# A nanobody against a mycobacterial DUF2849 protein

Our target was a DUF2849 domain-containing protein from Mycobacteriaceae: MSAHRIDGQLYAIANAGWKHNFRDGAEAQVVYAGKTTPMRGELISDPASVGELAHRCAESYGVKRAQTMLGLKFREPRMPTVEEFADAAAREKIAAIRFTAVH

Our starting binder was this nanobody: QVQLQESGGGLVQAGGSLRLSCVASGRTSASDMMVWFRQAPGKERKFVAAINNVIIQPAESVKGRFTISRDNAKNTVHLQMNSLKPEDTAVYYCHSAPFGEDPSYWGKGTQVTVSS

Predicted structure:
């Protein structure tokens, strides 16, 4: 698992297990860029939404770096589509956590 | 292929402190989520705190009193428990949930008893 920043918002990509701690929203300390910050996490489990998020993360990294940064192997030497990411999320039960600042 | 062993439990008076340790051996990664759960008699296991390289998350009920930390050099996760209450009495379990793996791993547990 790693943290990803898109449009000023911080996310994590997660599979089964601890993700259930965020199903109703929860606070956590998030370690990002060498800093630990209190944040509120909200679960994103809809495969279409996860697919869009993963695709945006991959676009920001580029095809080569996206595999390393997301911990994924792409089947073809190209950027997967939003639908391909969504299908993978549904199949592997992958979710995301959206982190926002605590005021 | 991951073995987990808890230690540090015992009997303590209310208001006291204990430090639990969980040593992991076998295939481990800093990105693996390491979790403390507890189970009081007749109740289901409840989440206490979690840690990996991105997240540090105590349960709301123990926030401010319990601190989870890790020592990567020793593959050890700690739970510092302060201001203990009788309601904290439980068996405390260490749990490892590696990303992308179906099987999850549990320790045998360590008893914590908090007397009035």

The site included the target's N-terminus, the helix carrying W18, N21 and F22, and a strand running through Q29 and V31. The binder's CDR2 paired with that strand, while its framework F47 rested on N21 and K63 formed a salt bridge with E27. Numbering is sequential along each chain, with no antibody scheme.

Every structure and binding outcome here was computed, not measured.

## Around the target's W18

The first design combined A30→D, P58→A and A97→Y, at binder positions in CDR1, CDR2 and CDR3 that had no steady target contact. The binder with these swaps was predicted to outbind the start, and it became the running best. Y97 lay against the target's A16, G17 and W18, D30 and A58 made no lasting contact, and binder F99 left A14 and N15. The added aromatic surface is a plausible cause, but no swap was tested alone here.

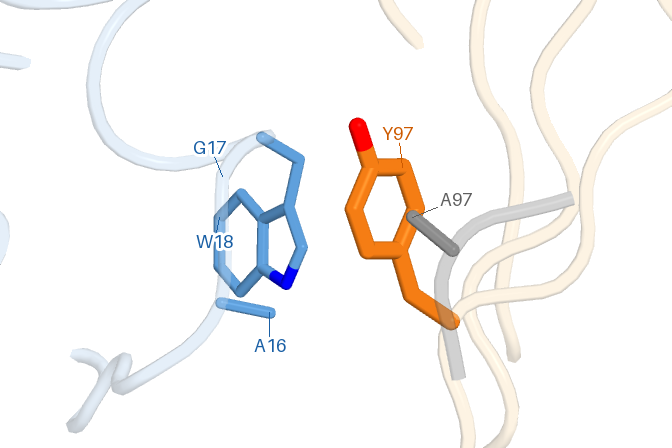
A97→Y beside the target's A16, G17 and W18, with the old side chain gray, the new one orange and target residues blue. Here and below, any dashes link polar atoms that lie close in one sampled model; the text follows the consensus of the predictions, so the two can differ.

Next came M33→V in CDR1, where methionine leaned on the target's W18. In this variant, the modelled bond with the target was weaker than in the running best. Valine still reached W18, but binder Y97 lost A16. A branched side chain may adapt to the tryptophan less readily than flexible methionine.

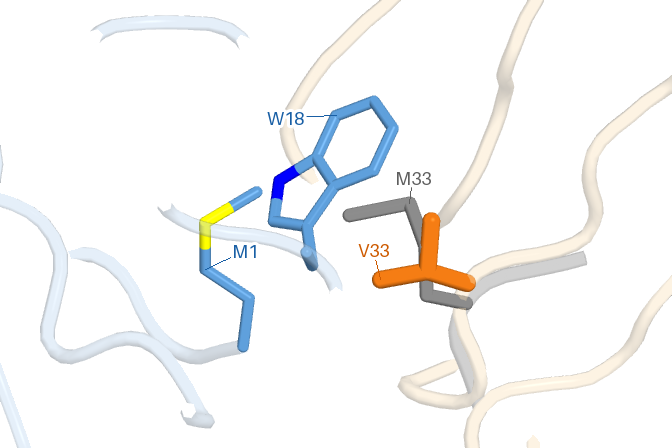
M33→V with the target's M1 and W18.

## Along the target's strand

I56→V shortened a CDR2 residue whose backbone hydrogen-bonded to the target's Q29. The prediction was that it made the binder bind worse. The backbone bond survived, so the contacts don't explain the loss.

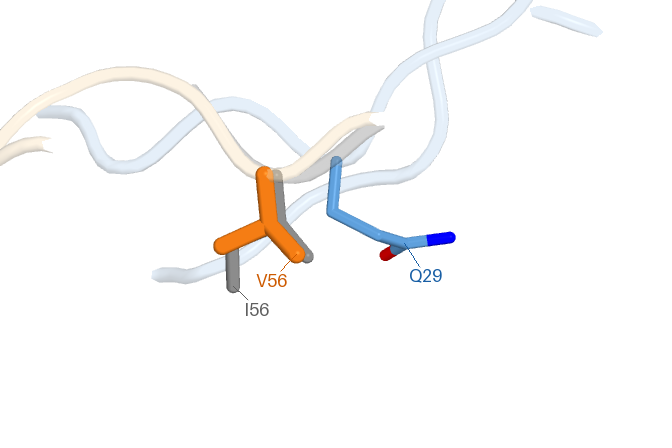
I56→V with the target's Q29.

V54→F enlarged a CDR2 residue that touched the target's M1, S2 and A3 and paired backbones with V31. I'd call it a predicted loser for binding. Phenylalanine kept the pairing, S2 and A3, but gave up M1, suggesting that valine fitted this corner better.

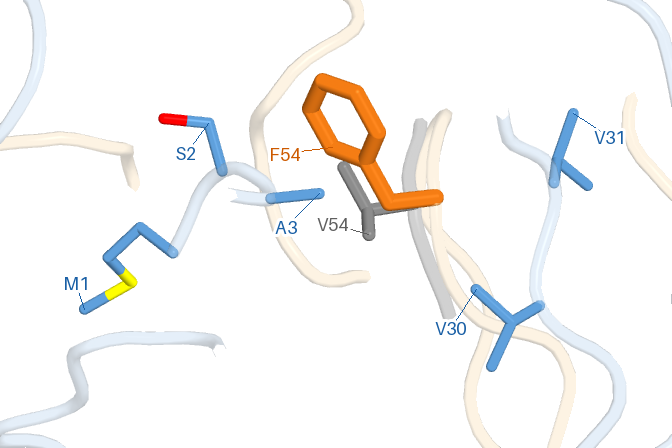
V54→F with the target's M1, S2, A3, V30 and V31.

## The hydrophobic patch

With M33→I, we returned to the binder's methionine on target W18. Relative to the running best, computed binding deteriorated. Isoleucine touched both W18 and M1, but binder I55 lost the target's F99. Again, branching may have been the difficulty.

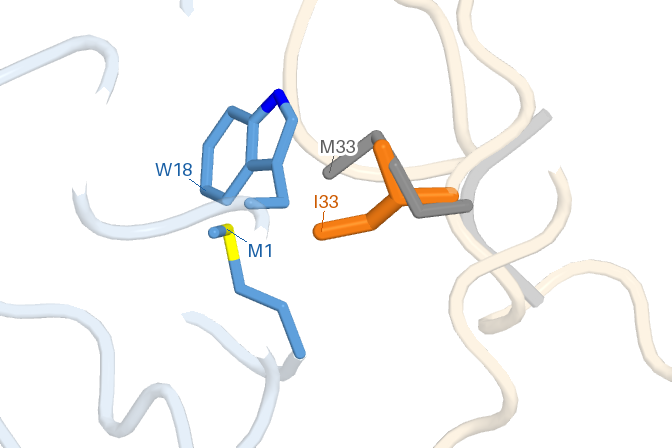
M33→I with the target's M1 and W18.

I55→W replaced the CDR2 isoleucine nestled against the target's M1, W18 and F99. The resulting binder was predicted to underperform the running best. Tryptophan reached the target's M1, A12, F22, A28, V30, I97 and F99, yet lost W18. Its wider reach apparently did not make up for isoleucine's fit.

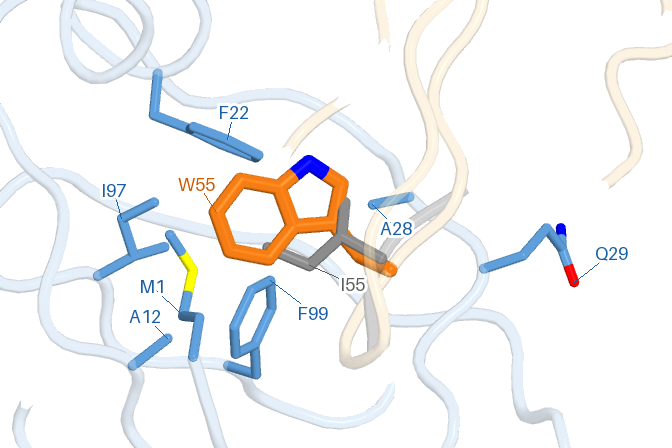
I55→W with the target's M1, A12, F22, A28, Q29, I97 and F99.

## CDR3 and the target's N-terminus

P103→K changed a CDR3 proline that only grazed the target's A16. In this variant, the modelled bond was stronger than in the running best, and we carried the swap forward. Lysine had no steady target contact. Loop freedom or added positive charge might have helped, but the contacts offered no explanation.

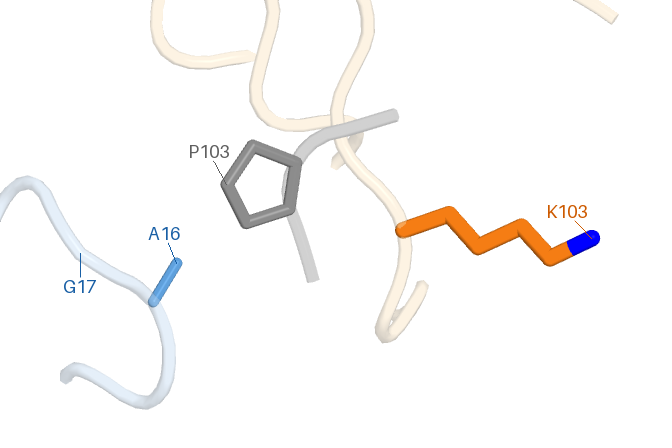
P103→K with the target's A16 and G17.

F99→Y added a hydroxyl to the binder's CDR3 phenylalanine, which by then sat against the target's M1, L70 and G71. The prediction was that it made the binder bind far worse. Tyrosine hydrogen-bonded to S2 and the backbones of M69, L70 and G71, but no longer packed against L70. Binder S31 and N53 also lost their bonds to the target's M1 backbone. Perhaps accommodating the hydroxyl disturbed more than its new bonds repaid.

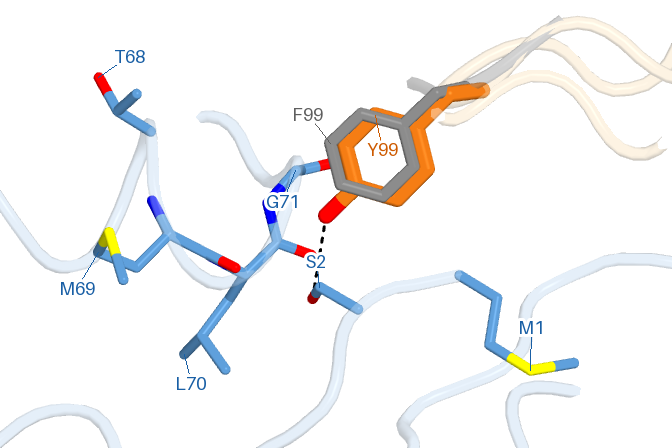
Binder F99→Y with the target's M1, S2, T68, M69, L70 and G71.

N52→G removed a CDR2 side chain that just brushed the target's M1. I'd call it a heavy loser for predicted binding. Glycine made no steady contact, and binder S31 lost its bond to M1. The asparagine may have supported the loop's shape, which flexible glycine would do poorly.

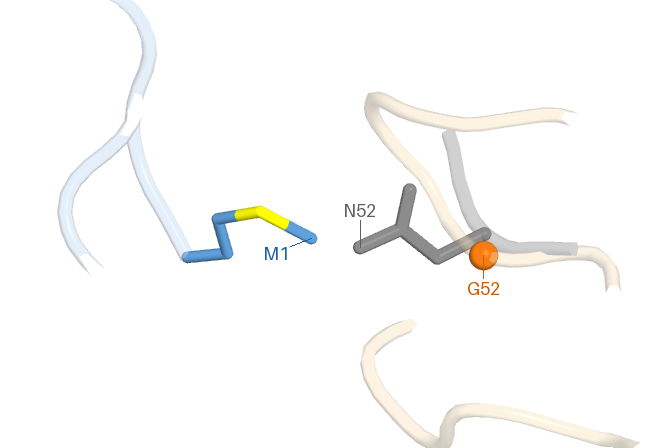
N52→G with the target's M1.

Then Y97→I, E101→R and S104→E came together in CDR3. The tyrosine had covered the target's A16, G17 and W18, while the other two had no steady contact. Against the running best, computed binding deteriorated. Binder I97 kept only G17, E104 skimmed G17, and R101 engaged nothing steadily. Losing the ring is a reasonable suspect, though this design could not separate the swaps.

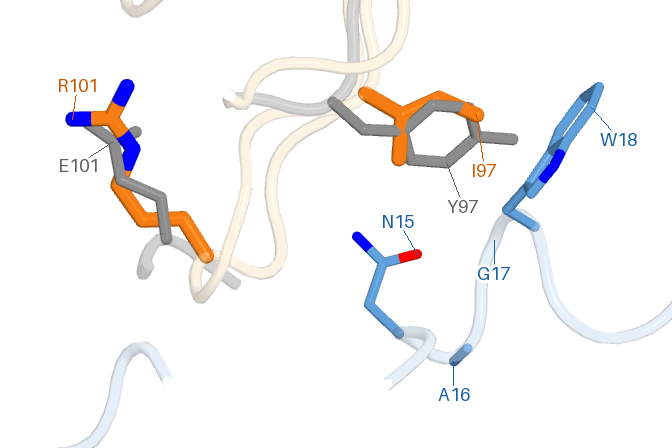
Y97→I and E101→R with the target's N15, A16, G17 and W18.

## Where CDR1 and CDR2 meet the target

M33→V came up again, replacing the methionine on target W18 in a binder that now carried K103. This binder was predicted to underperform the running best by a wide margin. Valine kept W18, but the binder's bonds to M1 rearranged, and binder Q57 lost a hydrogen bond to N21. The shorter side chain may have shifted how both loops sat.

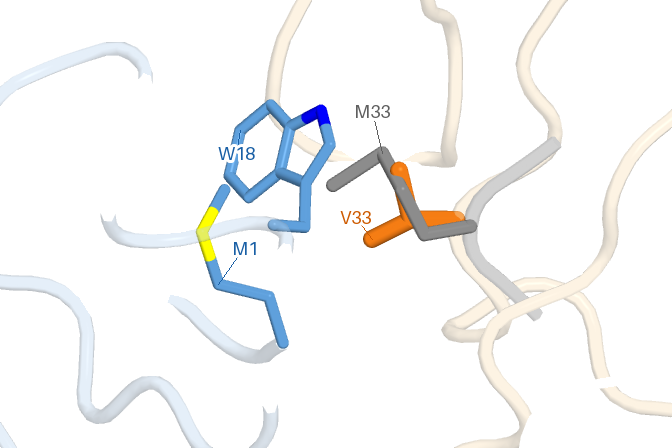
M33→V with the target's M1 and W18.

I56→F put a ring on the binder residue paired with the target's Q29. In this variant, the modelled bond was much weaker than in the running best. Phenylalanine kept the pairing and added packing on Q29 and T36, but binder S31 and N53 lost their bonds to M1, and Q57 its packing on N21. With valine also worse, isoleucine seemed the best-sized of the three.

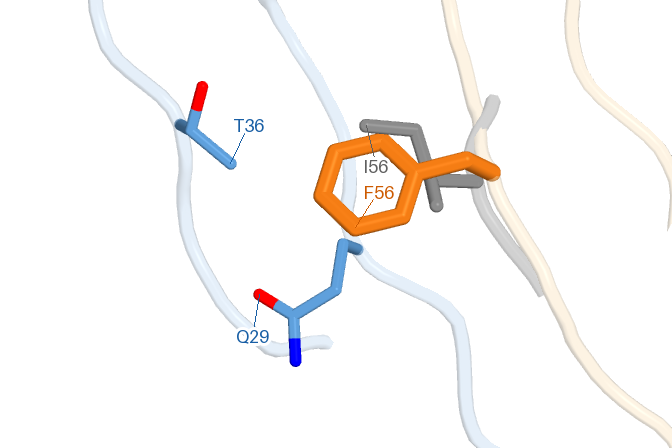
I56→F with the target's Q29 and T36.

I55→T made the binder residue against the target's M1, W18 and F99 smaller and polar. The prediction was that it made the binder bind far worse. Threonine touched only the target's A28 and F99, while binder F47 lost N21 and Y97 lost A16 and W18. Like tryptophan, it gave up W18, suggesting that this patch favored a medium-sized hydrophobic group.

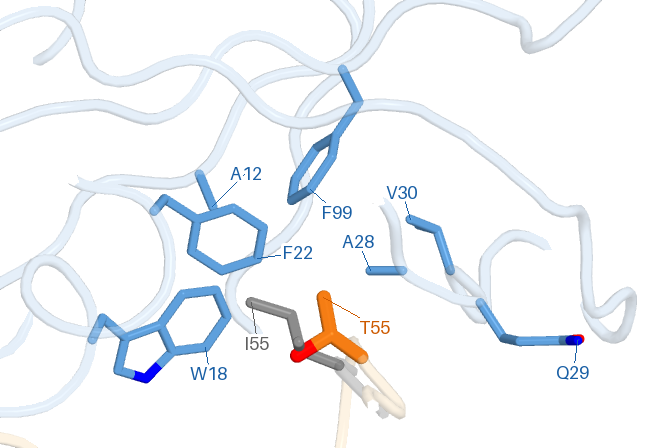
I55→T with the target's A12, W18, F22, A28, Q29, V30 and F99.

S31→G stripped a CDR1 serine that touched the target's M1 and hydrogen-bonded to its backbone. I'd call it a loser for predicted binding. Glycine bonded to M1 through its own backbone but lost the packing, and binder Q57 stopped packing on N21. A backbone bond was apparently an incomplete substitute for serine's side chain.

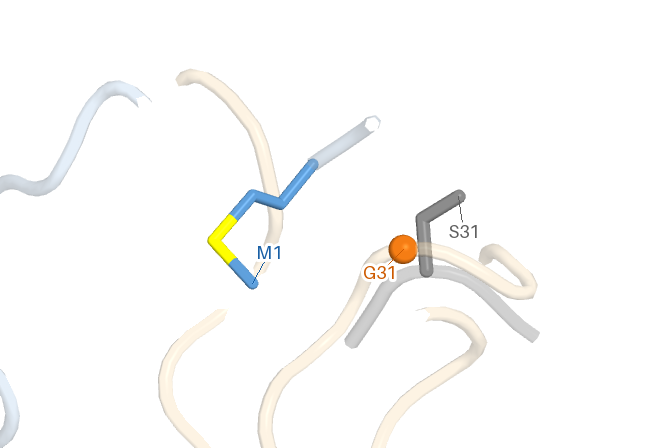
Binder S31→G with the target's M1.

V54→T introduced a hydroxyl where the binder's valine met the target's M1, S2, A3 and V31. Relative to the running best, computed binding deteriorated. Threonine kept those contacts and added a hydrogen bond to M1's backbone, which may not have repaid the cost of burying a polar group. Taken with phenylalanine, this pointed to a small, nonpolar side chain.

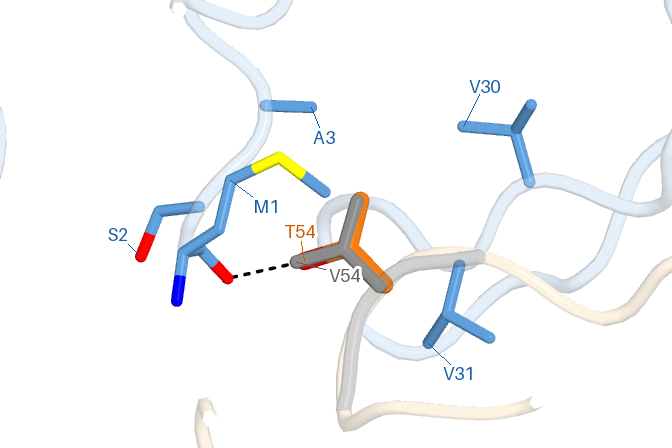
V54→T with the target's M1, S2, A3, V30 and V31.

## CDR3's periphery and the target's helix

E101→R, now alone, reversed the charge of a CDR3 residue with no steady target contact. This binder was predicted to outbind the running best, and it took over that role. Arginine made no steady contact either, so any electrostatic explanation remains a guess. The result suggested that the earlier combined loss came from Y97→I, S104→E or both.

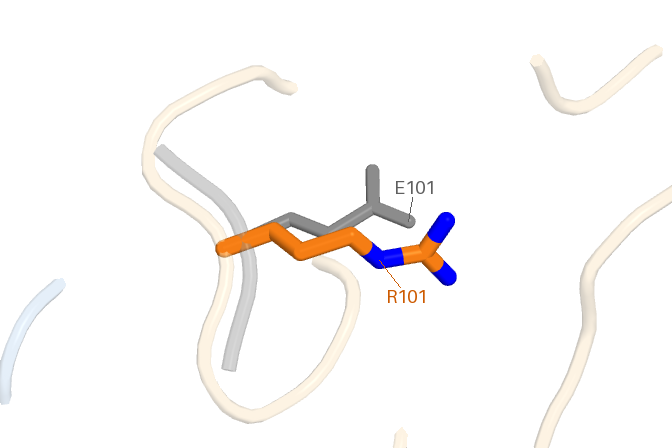
E101→R, with no target residue close enough to be drawn.

M33→F offered the target's W18 an aromatic partner in place of the binder's methionine. In this variant, the modelled bond was weaker than in the running best. The W18 contact remained, leaving no obvious cause, although all three replacements tried here lacked methionine's slender, flexible chain.

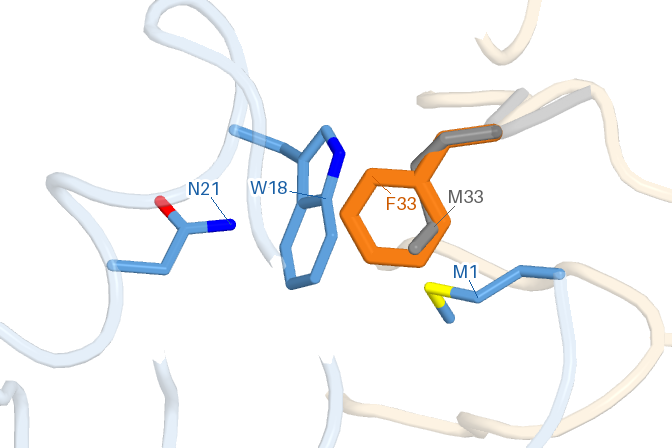
M33→F with the target's M1, W18 and N21.

Q57→L replaced a CDR2 glutamine that hydrogen-bonded to the side chain and backbone of target N21 and rested against N21, F22 and A28. The prediction was that it made the binder bind far worse. Leucine preserved the packing but could not make those bonds, and binder S31 and N53 lost theirs to M1. The amide probably helped to anchor the loop.

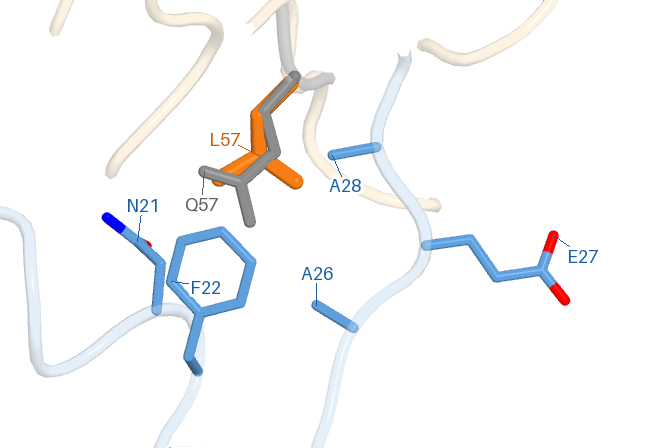
Q57→L with the target's N21, F22, A26, E27 and A28.

## What this target wants

The overall best carried A30→D, P58→A, A97→Y, P103→K and E101→R. It had a confidently modelled interface and was predicted to bind far better than the start: QVQLQESGGGLVQAGGSLRLSCVASGRTSDSDMMVWFRQAPGKERKFVAAINNVIIQAAESVKGRFTISRDNAKNTVHLQMNSLKPEDTAVYYCHSYPFGRDKSYWGKGTQVTVSS

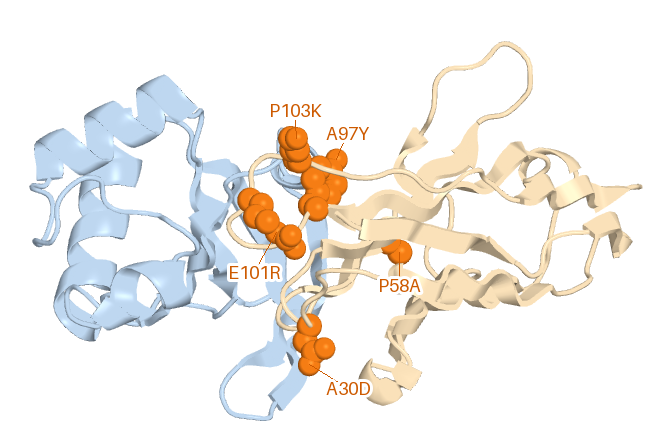
The final complex, with the target pale blue, the binder pale orange and side chains that differ from the start as orange spheres.

The predictions favor a closely fitted CDR2: small, nonpolar V54 and medium-sized I56 pairing with the target's strand, hydrophobic I55 against the target's M1, W18 and F99, and Q57's amide bonding to N21. Around the target's M1, they favor the binder's polar S31 and N52, and its F99 without a hydroxyl. Beside target W18, they favor flexible M33 and probably aromatic Y97. Binder N53, F47 and K63 also made contacts but were never varied.

At the periphery, the predictions favor R101 and K103, for reasons the contacts leave open. They argue against extra bulk in CDR2, hydroxyls at binder positions 54, 55 and 99, and glycine at 31 or 52. Several swaps gained contacts and still lowered predicted binding, so preserving the existing fit appeared to matter more than touching more of the target.